Designing a minibinder for the TRM112-like protein

The target is the eukaryotic multifunctional methyltransferase subunit TRM112-like protein.

Target sequence: MKLLTHNMLTSHVKGVTKGYPLLIKATEVKVNQLDFNPQFVSRMIPKLEWGALVQAAEDLGYRQDLPGELIADYEQNEEFLKKVHRVLLEVEVMEGCLKCPESGREFPITKGIPNMLLNEDDA

Starting minibinder sequence: GKSAEEYKKELERLINELESGEESEEEIKEKLREIVREMDYEDIIDMMIVFAELVRKYEYYDLEKLLAIRTIHDWYKEIKKELEEEKKNQ

Here is the predicted structure of the unmutated complex.
């Protein structure tokens, strides 16, 4: 699971209204080298929930790579865009789980794929 | 509701229409609104999974499609909020 994907995932456990962001409990993480595209990263940033990305970075030990709030004029800050690129796209959770912050419901991550399916008891 | 496979096909059509420019943004948003209006709770879970699958499909190969997917996801969130507000006022 890349953090670009994590940013889009919410807990829909029955009765949950504050199921975002999901807490990450990783047991295996890999970092993949990917070509840096500054235009893509700068265009993607305004579409992200920044607070959720910072929380995910903290869960994975990358908190120091991101400011708590989005910086001004980031489009021209290549050093910042490279840090976002690394955290957003290069960090991949291979094994672990996602945890609903309200209900505590866990969703397994296996081979980089989160299983967000609920059984009938959870729906 | 529709199956996850059916929702995936519908979203892929909207993503392609957004990229091609053949349909206006307002026409695409209206099509998306009709899809969301008919969704139940289980469909919301399926839709989230479909968006995650679409991002994973293109995350190495088509950055413009990733931006289009994220744009449609932003509209999806907005439309869900609008329709929830409408139900409260009825």
């Amino acid at each position: 699971m890349k953090l670009l994907t994590h940013n889009m995932l919410t807990s829909h456990v029955k009765g949950v209204t504050k199921g975002y962001p999901l807490l990450i409990k990783a047991t295996e993480v890999k970092v993949n080298q990917l070509d840096f595209n500054p235009q893509f990263v700068s265009r993607m940033i305004p579409k992200l929930e920044w607070g959720a990305l910072v929380q995910a970075a903290e869960d994975l030990g990358y908190r120091q790579d991101l400011p708590g709030e989005l910086i001004a004029d980031y489009e021209q800050n290549e050093e910042f865009l490279k840090k976002v690129h690394r955290v957003l796209l290069e960090v991949e959770v291979m094994e672990g789980c996602l945890k609903c912050p309200e209900s505590g419901r866990e969703f397994p991550i296996t081979k980089g794929i989160p299983n967000m399916l609920l059984n009938e008891d959870d729906a | 509701g529709k199956s996850a496979e059916e929702y995936k096909k519908e979203l892929e059509r909207l993503i392609n229409e957004l990229e091609s420019g053949e349909e206006s943004e307002e026409e695409i948003k209206e099509k998306l609104r009709e899809i969301v209006r008919e969704m139940d709770y289980e469909d919301i879970i399926d839709m989230m999974i479909v968006f995650a699958e679409l991002v994973r499909k293109y995350e190495y190969y088509d950055l413009e499609k990733l931006l289009a997917i994220r744009t449609i996801h932003d509209w999806y969130k907005e439309i869900k909020k609008e329709l929830e507000e409408e139900k409260k006022n009825q």

Every structure and binding effect described here comes from computation, and none has been measured.

We begin with a pair of mutations in the binder's fourth helix, L66K/L67F. L66 rests against the target's F40, while L67 lies among F40, R43, M44 and K47. The variant is predicted to bind much more weakly, and the model cannot place it reliably on the target. A charged lysine beside F40 could be the trouble, as could a rigid ring where a leucine fitted, and this step cannot separate them. The starting sequence remains our working design.

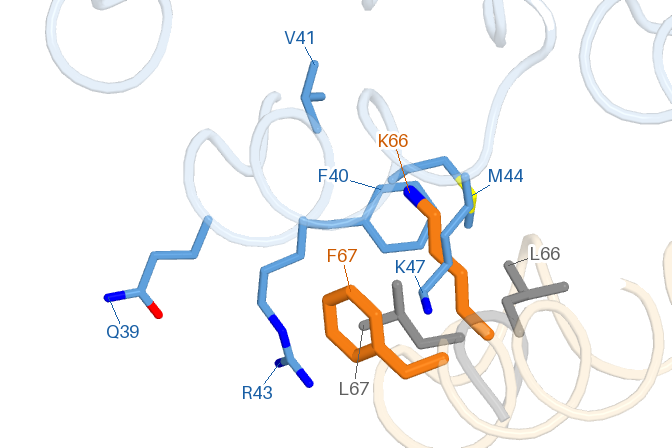
L66K/L67F laid onto the earlier pose near target F40, R43, M44 and K47, with old side chains in gray, new ones in orange and target residues in blue. In every panel, a dashed line is a polar contact in that particular model; some don't hold up in repeat predictions, and the text doesn't count them.

Over in the binder's third helix, I45V shortens a side chain that touches the target's H12 and L118. The predicted binding is essentially unchanged. Valine still reaches H12 but lets go of L118, and the binder's Y41 loses touch with target A123. A smaller branched side chain seems to be enough here, but with nothing gained we keep isoleucine.

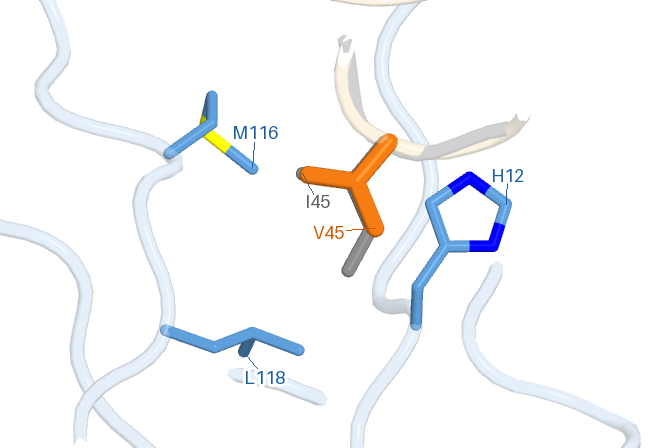
I45V with target residues H12, M116 and L118.

R70D reverses a charge in helix 4. The arginine lies along the target's M8, M44 and K47, and it forms hydrogen bonds with N7 and the backbone of K47. The result is a large predicted loss, with no dependable bound arrangement. Aspartate is probably too short to cover this surface, and it would bring a negative charge up against the target's methionines.

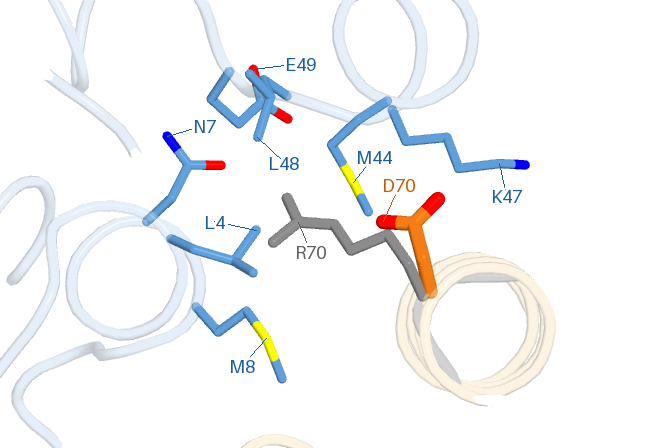
R70D laid onto the earlier pose, among target N7, M8, M44 and K47.

Now we flip a charge the other way with E64R, where the binder's glutamate forms a salt bridge with target R43. This variant ranks about level with the working design. The arginine finds no lasting partner on the target, and the contact between binder Y41 and target A123 drops out. The salt bridge apparently contributes little, as is common when water can compete for both charges. We leave E64 in place.

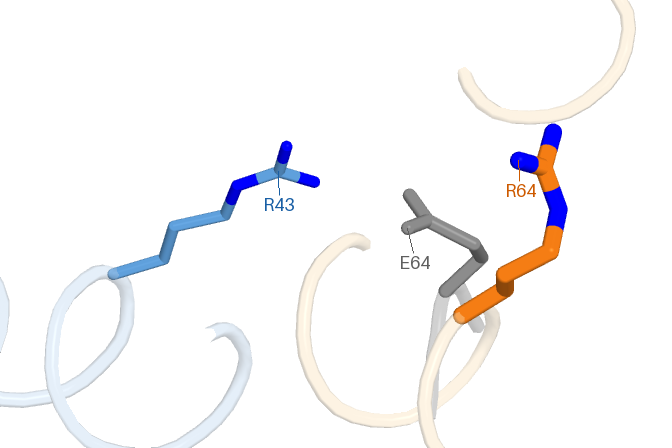
E64R beside target R43.

The next step, E59D, takes us to the loop between the binder's third and fourth helices, where the glutamate leans against target K2. This design is predicted to bind more tightly. Aspartate keeps that contact and adds a salt bridge to K2. Its neighbor Y60 now touches target D35 and hydrogen bonds to its backbone, although binder Y41 parts from A123. The shorter side chain may hold its charge in a better place for the lysine and help the loop settle. E59D joins the working design.

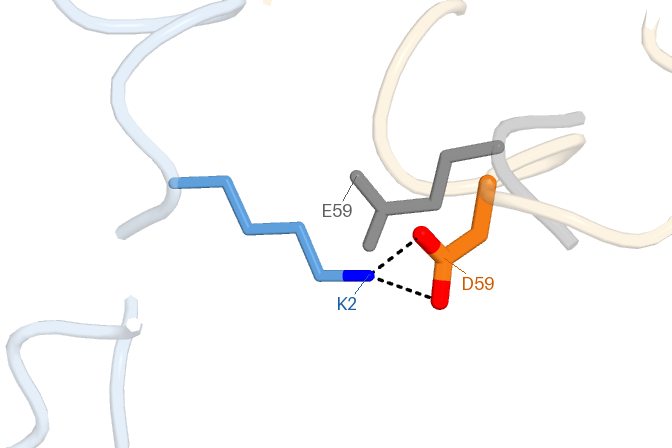
E59D beside target K2.

With V55A we trim a valine in helix 3 that sits against the target's L4 and M8. The variant ranks far lower. Alanine only grazes T5 and M8. Binder L66 picks up L4 and Y60 touches K2, but I45 loses H12, I49 loses M116, and Y60 gives up its hydrogen bond to D35. Valine's methyl groups likely fill a hydrophobic space that helps seat the whole helix.

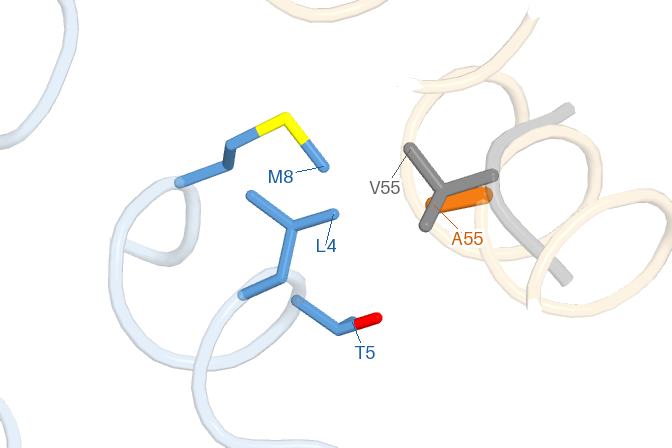
V55A with target L4, T5 and M8.

We return to the isoleucine that touches target H12 and L118 and try I45K. Here we get a predicted loss. Lysine keeps H12 and reaches toward D122 in place of L118, while binder Y41 gains contact with target K14. Valine also gave up L118 at no evident cost, so the likelier problem is the exchange of a compact, branched side chain for a long, charged one.

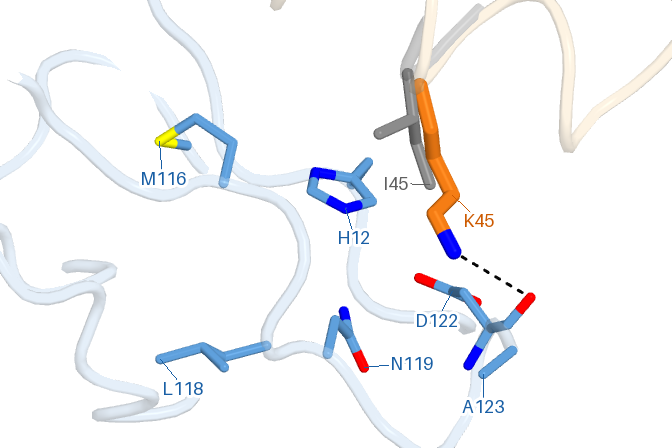
I45K with target H12, L118 and D122 and their neighbors.

L63I/E64S changes adjacent residues in helix 4. L63 contacts the target's N37 and F40, and E64 makes the salt bridge to R43. Together, the mutations are predicted to weaken binding greatly. Isoleucine holds on to F40 alone, and serine has no persistent contact. Binder Y41 gains K14, but L67 comes off F40 and I45 comes off H12 and L118. Since the salt bridge was dispensable earlier, we might suspect that isoleucine's branching near the backbone fits poorly. Serine also favors helices less than glutamate does, however, so either mutation could be responsible.

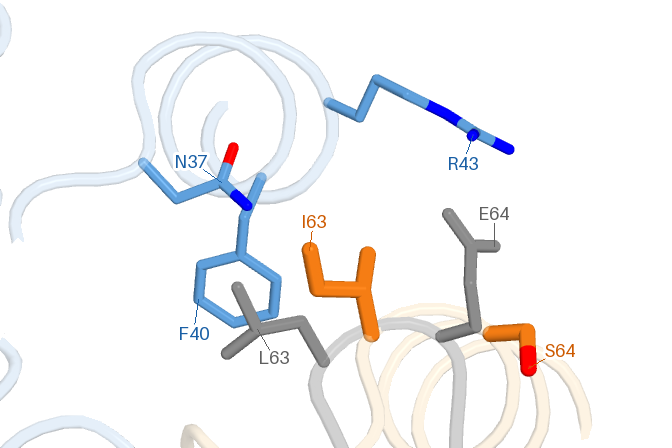
L63I/E64S facing target N37, F40 and R43.

R70W puts a large aromatic ring in place of the arginine, which in the working design touches target L4, M8, M44 and K47 and hydrogen bonds to N7 and the K47 backbone. The variant is predicted to bind more weakly. Tryptophan touches all of those residues and L48 as well, but it makes neither hydrogen bond. Touching more of the target need not mean fitting it better, and the stiff ring may adapt poorly to a site that a flexible chain can follow.

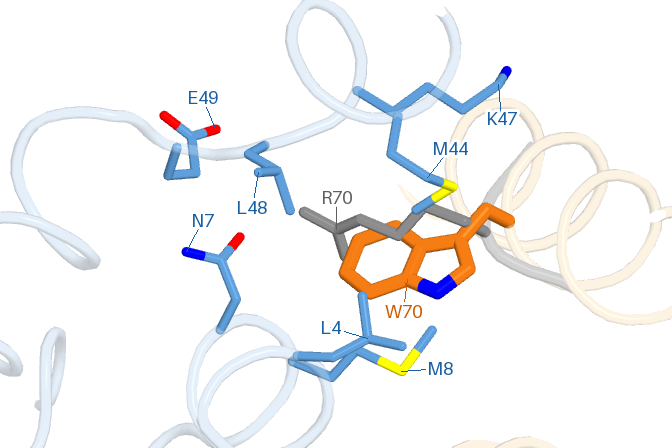
R70W among target L4, N7, M8, M44, K47 and L48.

L67A cuts back the binder leucine that lies among target F40, R43, M44 and K47. We see a large predicted loss, and no convincing complex emerges. This time position 67 changes alone, so we can infer that its leucine matters. It probably fills the space between F40, M44 and the hydrocarbon stems of the basic residues, which alanine would leave empty.

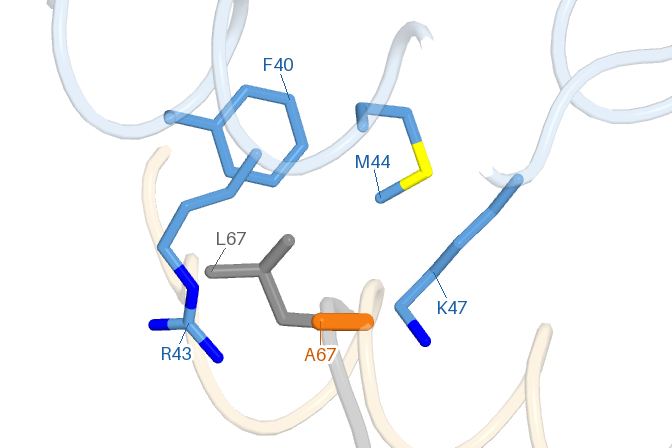
L67A with target F40, R43, M44 and K47.

R70M replaces the arginine with an uncharged, unbranched side chain. The arginine, remember, spans target L4, M8, M44 and K47 and hydrogen bonds to N7 and the K47 backbone. This variant ranks higher. Methionine nestles against L4, M8 and M44 without those hydrogen bonds. Meanwhile binder L66 reaches L4, and binder K77 takes over the bond to the K47 backbone. The site seems to favor a long, flexible, hydrophobic chain, and removing a positive charge next to K47 may also help. We carry R70M forward alongside E59D.

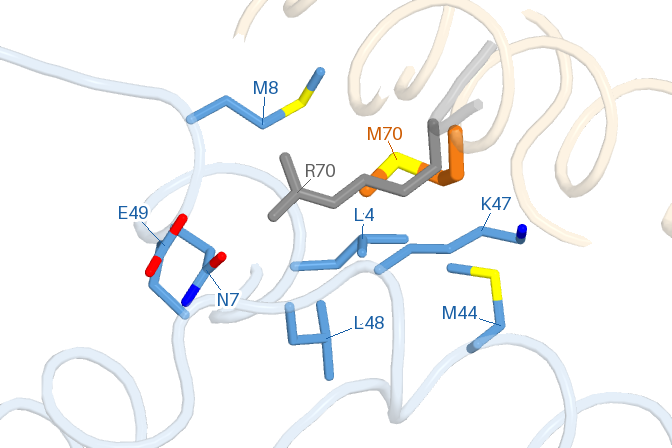
R70M with target L4, M8, M44 and K47 and nearby residues.

Next comes I44N, at a helix 3 residue that only brushes the target's H12. The prediction is for much weaker binding. Asparagine makes no sustained contact, and over in helix 4 both D74 and K77 lose their hold on target K47. So small a direct contact hardly explains the result. Perhaps the isoleucine supports the binder's own fold, which a polar residue less suited to helices could disturb.

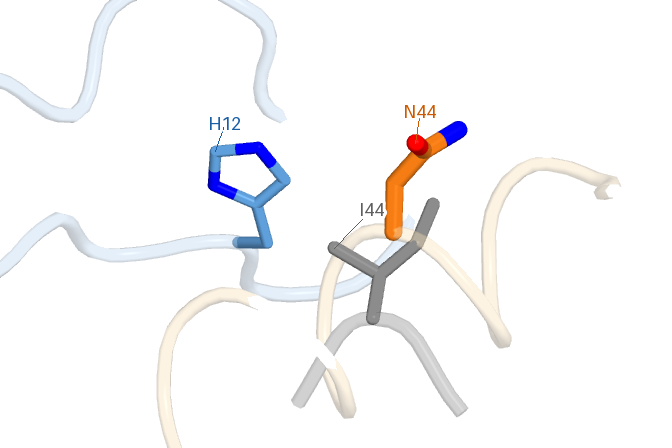
I44N near target H12.

M70L exchanges one hydrophobic residue for another at the position that contacts target L4, M8 and M44. It ranks far lower, and the model finds no trustworthy way to seat it. Hydrophobicity alone is evidently not enough. Leucine is shorter and forked, and it may be unable to extend between the target's side chains as methionine and arginine do.

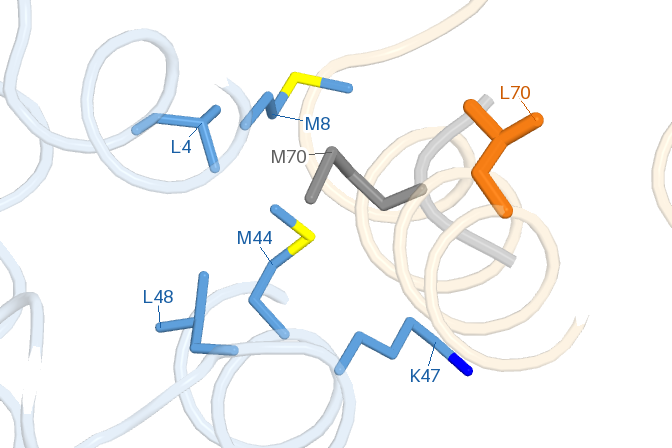
M70L laid onto the earlier pose, with target L4, M8, M44, K47 and L48.

Back in the binder's loop, we try Y60I. In the working design, this tyrosine touches target L34 and L89 and hydrogen bonds to H85 and the backbone of D35. The outcome is a large predicted loss. Isoleucine retains only L34, and the binder shifts on the target, separating I49 from M116, and D74 and K77 from K47. Tyrosine's long ring and polar tip probably anchor the loop in a way that isoleucine cannot.

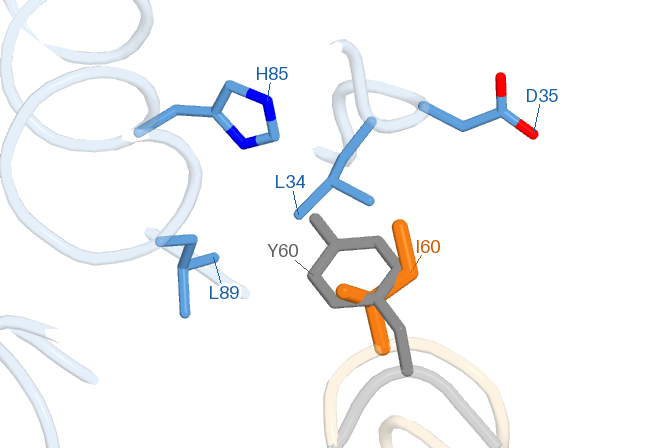
Y60I with target L34, D35, H85 and L89.

F51Y adds just a hydroxyl group to the helix 3 phenylalanine that rests on target M8. This variant is predicted to bind far more weakly. Tyrosine has no stable contact with the target. Binder I69 and H73 make new contacts with M8, but M48 loses T10, I49 loses M116 and K77 loses its bond to K47. The hydroxyl may be hard to accommodate in these nonpolar surroundings, forcing the ring aside and disturbing its neighbors.

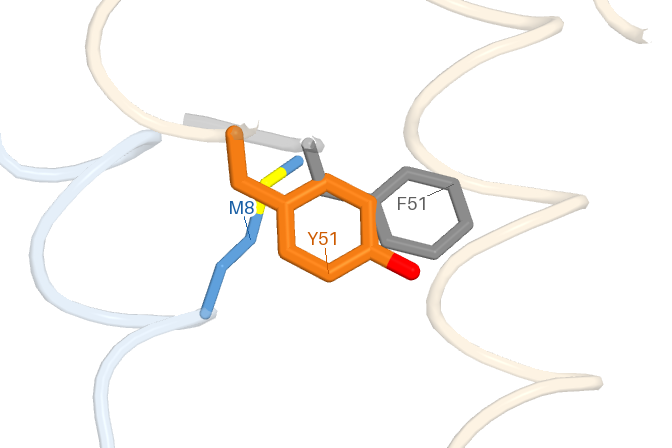
F51Y beside target M8.

I45L moves the branch point of the isoleucine, whose target contact in the working design is H12. The variant ranks much lower. The binder adopts a different pose, with the leucine against F40, and both Y41 and M48 come away from H12. Since valine was tolerated, branching close to the backbone may be what suits this position, though the contacts do not explain so large a rearrangement.

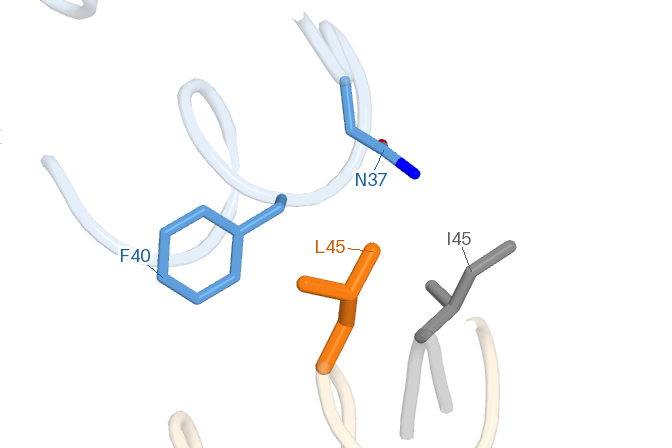
I45L near target N37 and F40, with the old binder laid onto the new pose.

I45W places a much larger side chain at that same contact with target H12. Again we find a large predicted loss, this time without a credible bound pose. Tryptophan is probably too bulky for the space beside H12. That agrees with the other mutations here, of which only the compact valine held its ground.

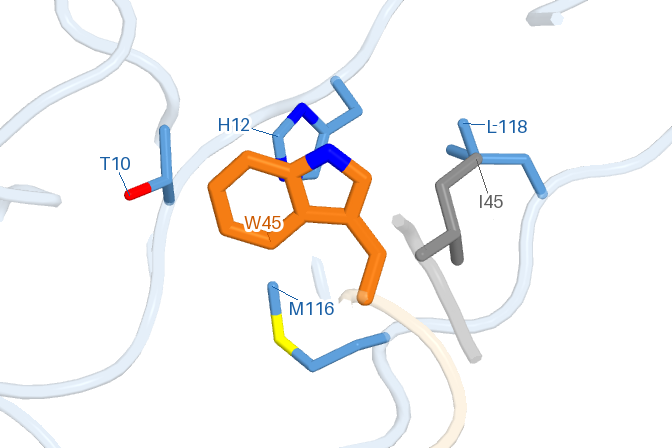
I45W laid onto the earlier pose, with target T10, H12, M116 and L118.

Y41K/L63N changes widely separated parts of the binder. Y41 touches target H12 and hydrogen bonds to its backbone, while L63 contacts N37 and F40. The pair gives a predicted gain. Lysine preserves both interactions with H12 and adds A123, and asparagine stays against F40 but leaves N37. In the loop, the backbone of D59 now hydrogen bonds to target K2, and Y60 touches K2 and bonds to E92. Y60 gives up L89 and its bond to D35, and L66 releases L4. Both sites may be exposed enough to welcome polar residues, and the rearranged loop may help, but we cannot credit either mutation alone. We keep both.

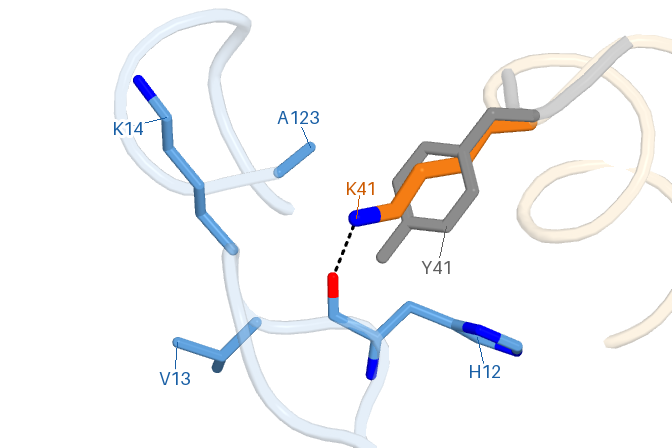
Y41K with target H12, V13, K14 and A123.

That leaves us with the best design of the series, Y41K/E59D/L63N/R70M, which is predicted to bind much more tightly than the starting minibinder.

Final sequence: GKSAEEYKKELERLINELESGEESEEEIKEKLREIVREMDKEDIIDMMIVFAELVRKYDYYDNEKLLAIMTIHDWYKEIKKELEEEKKNQ

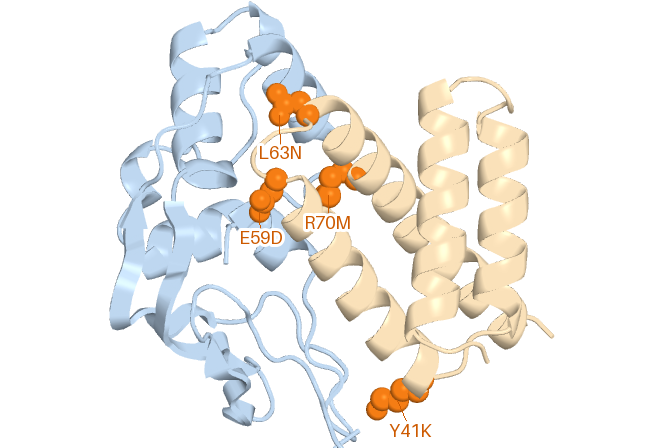
The final complex, with the target in pale blue, the binder in pale orange and the side chains that differ from the start as orange spheres.

So what does this target want? The predictions favor closely fitted hydrophobic side chains over its L4, M8, F40 and M44. On the binder, that means phenylalanine at 51, valine at 55, leucine at 67 and a slender, flexible methionine at 70. Near the target's H12, they favor isoleucine or valine at 45, and they favor keeping I44 although it makes little direct contact. M48 also covers this region, but its role is untested.

Around that center, the predictions favor aspartate at 59 beside target K2, and tyrosine at 60, with a ring for L34 and a hydroxyl for nearby polar groups. Lysine at 41 and asparagine at 63 are favored as a pair, while the salt bridge from 64 to target R43 appears optional. The changes to avoid, by these predictions, are shrinking 55 or 67, adding a hydroxyl at 51, removing the ring at 60, putting a long or bulky residue at 45, and putting a short, branched or rigid one at 70. Even a swap as modest as isoleucine to leucine can change the modelled pose, so shape deserves as much attention as hydrophobicity.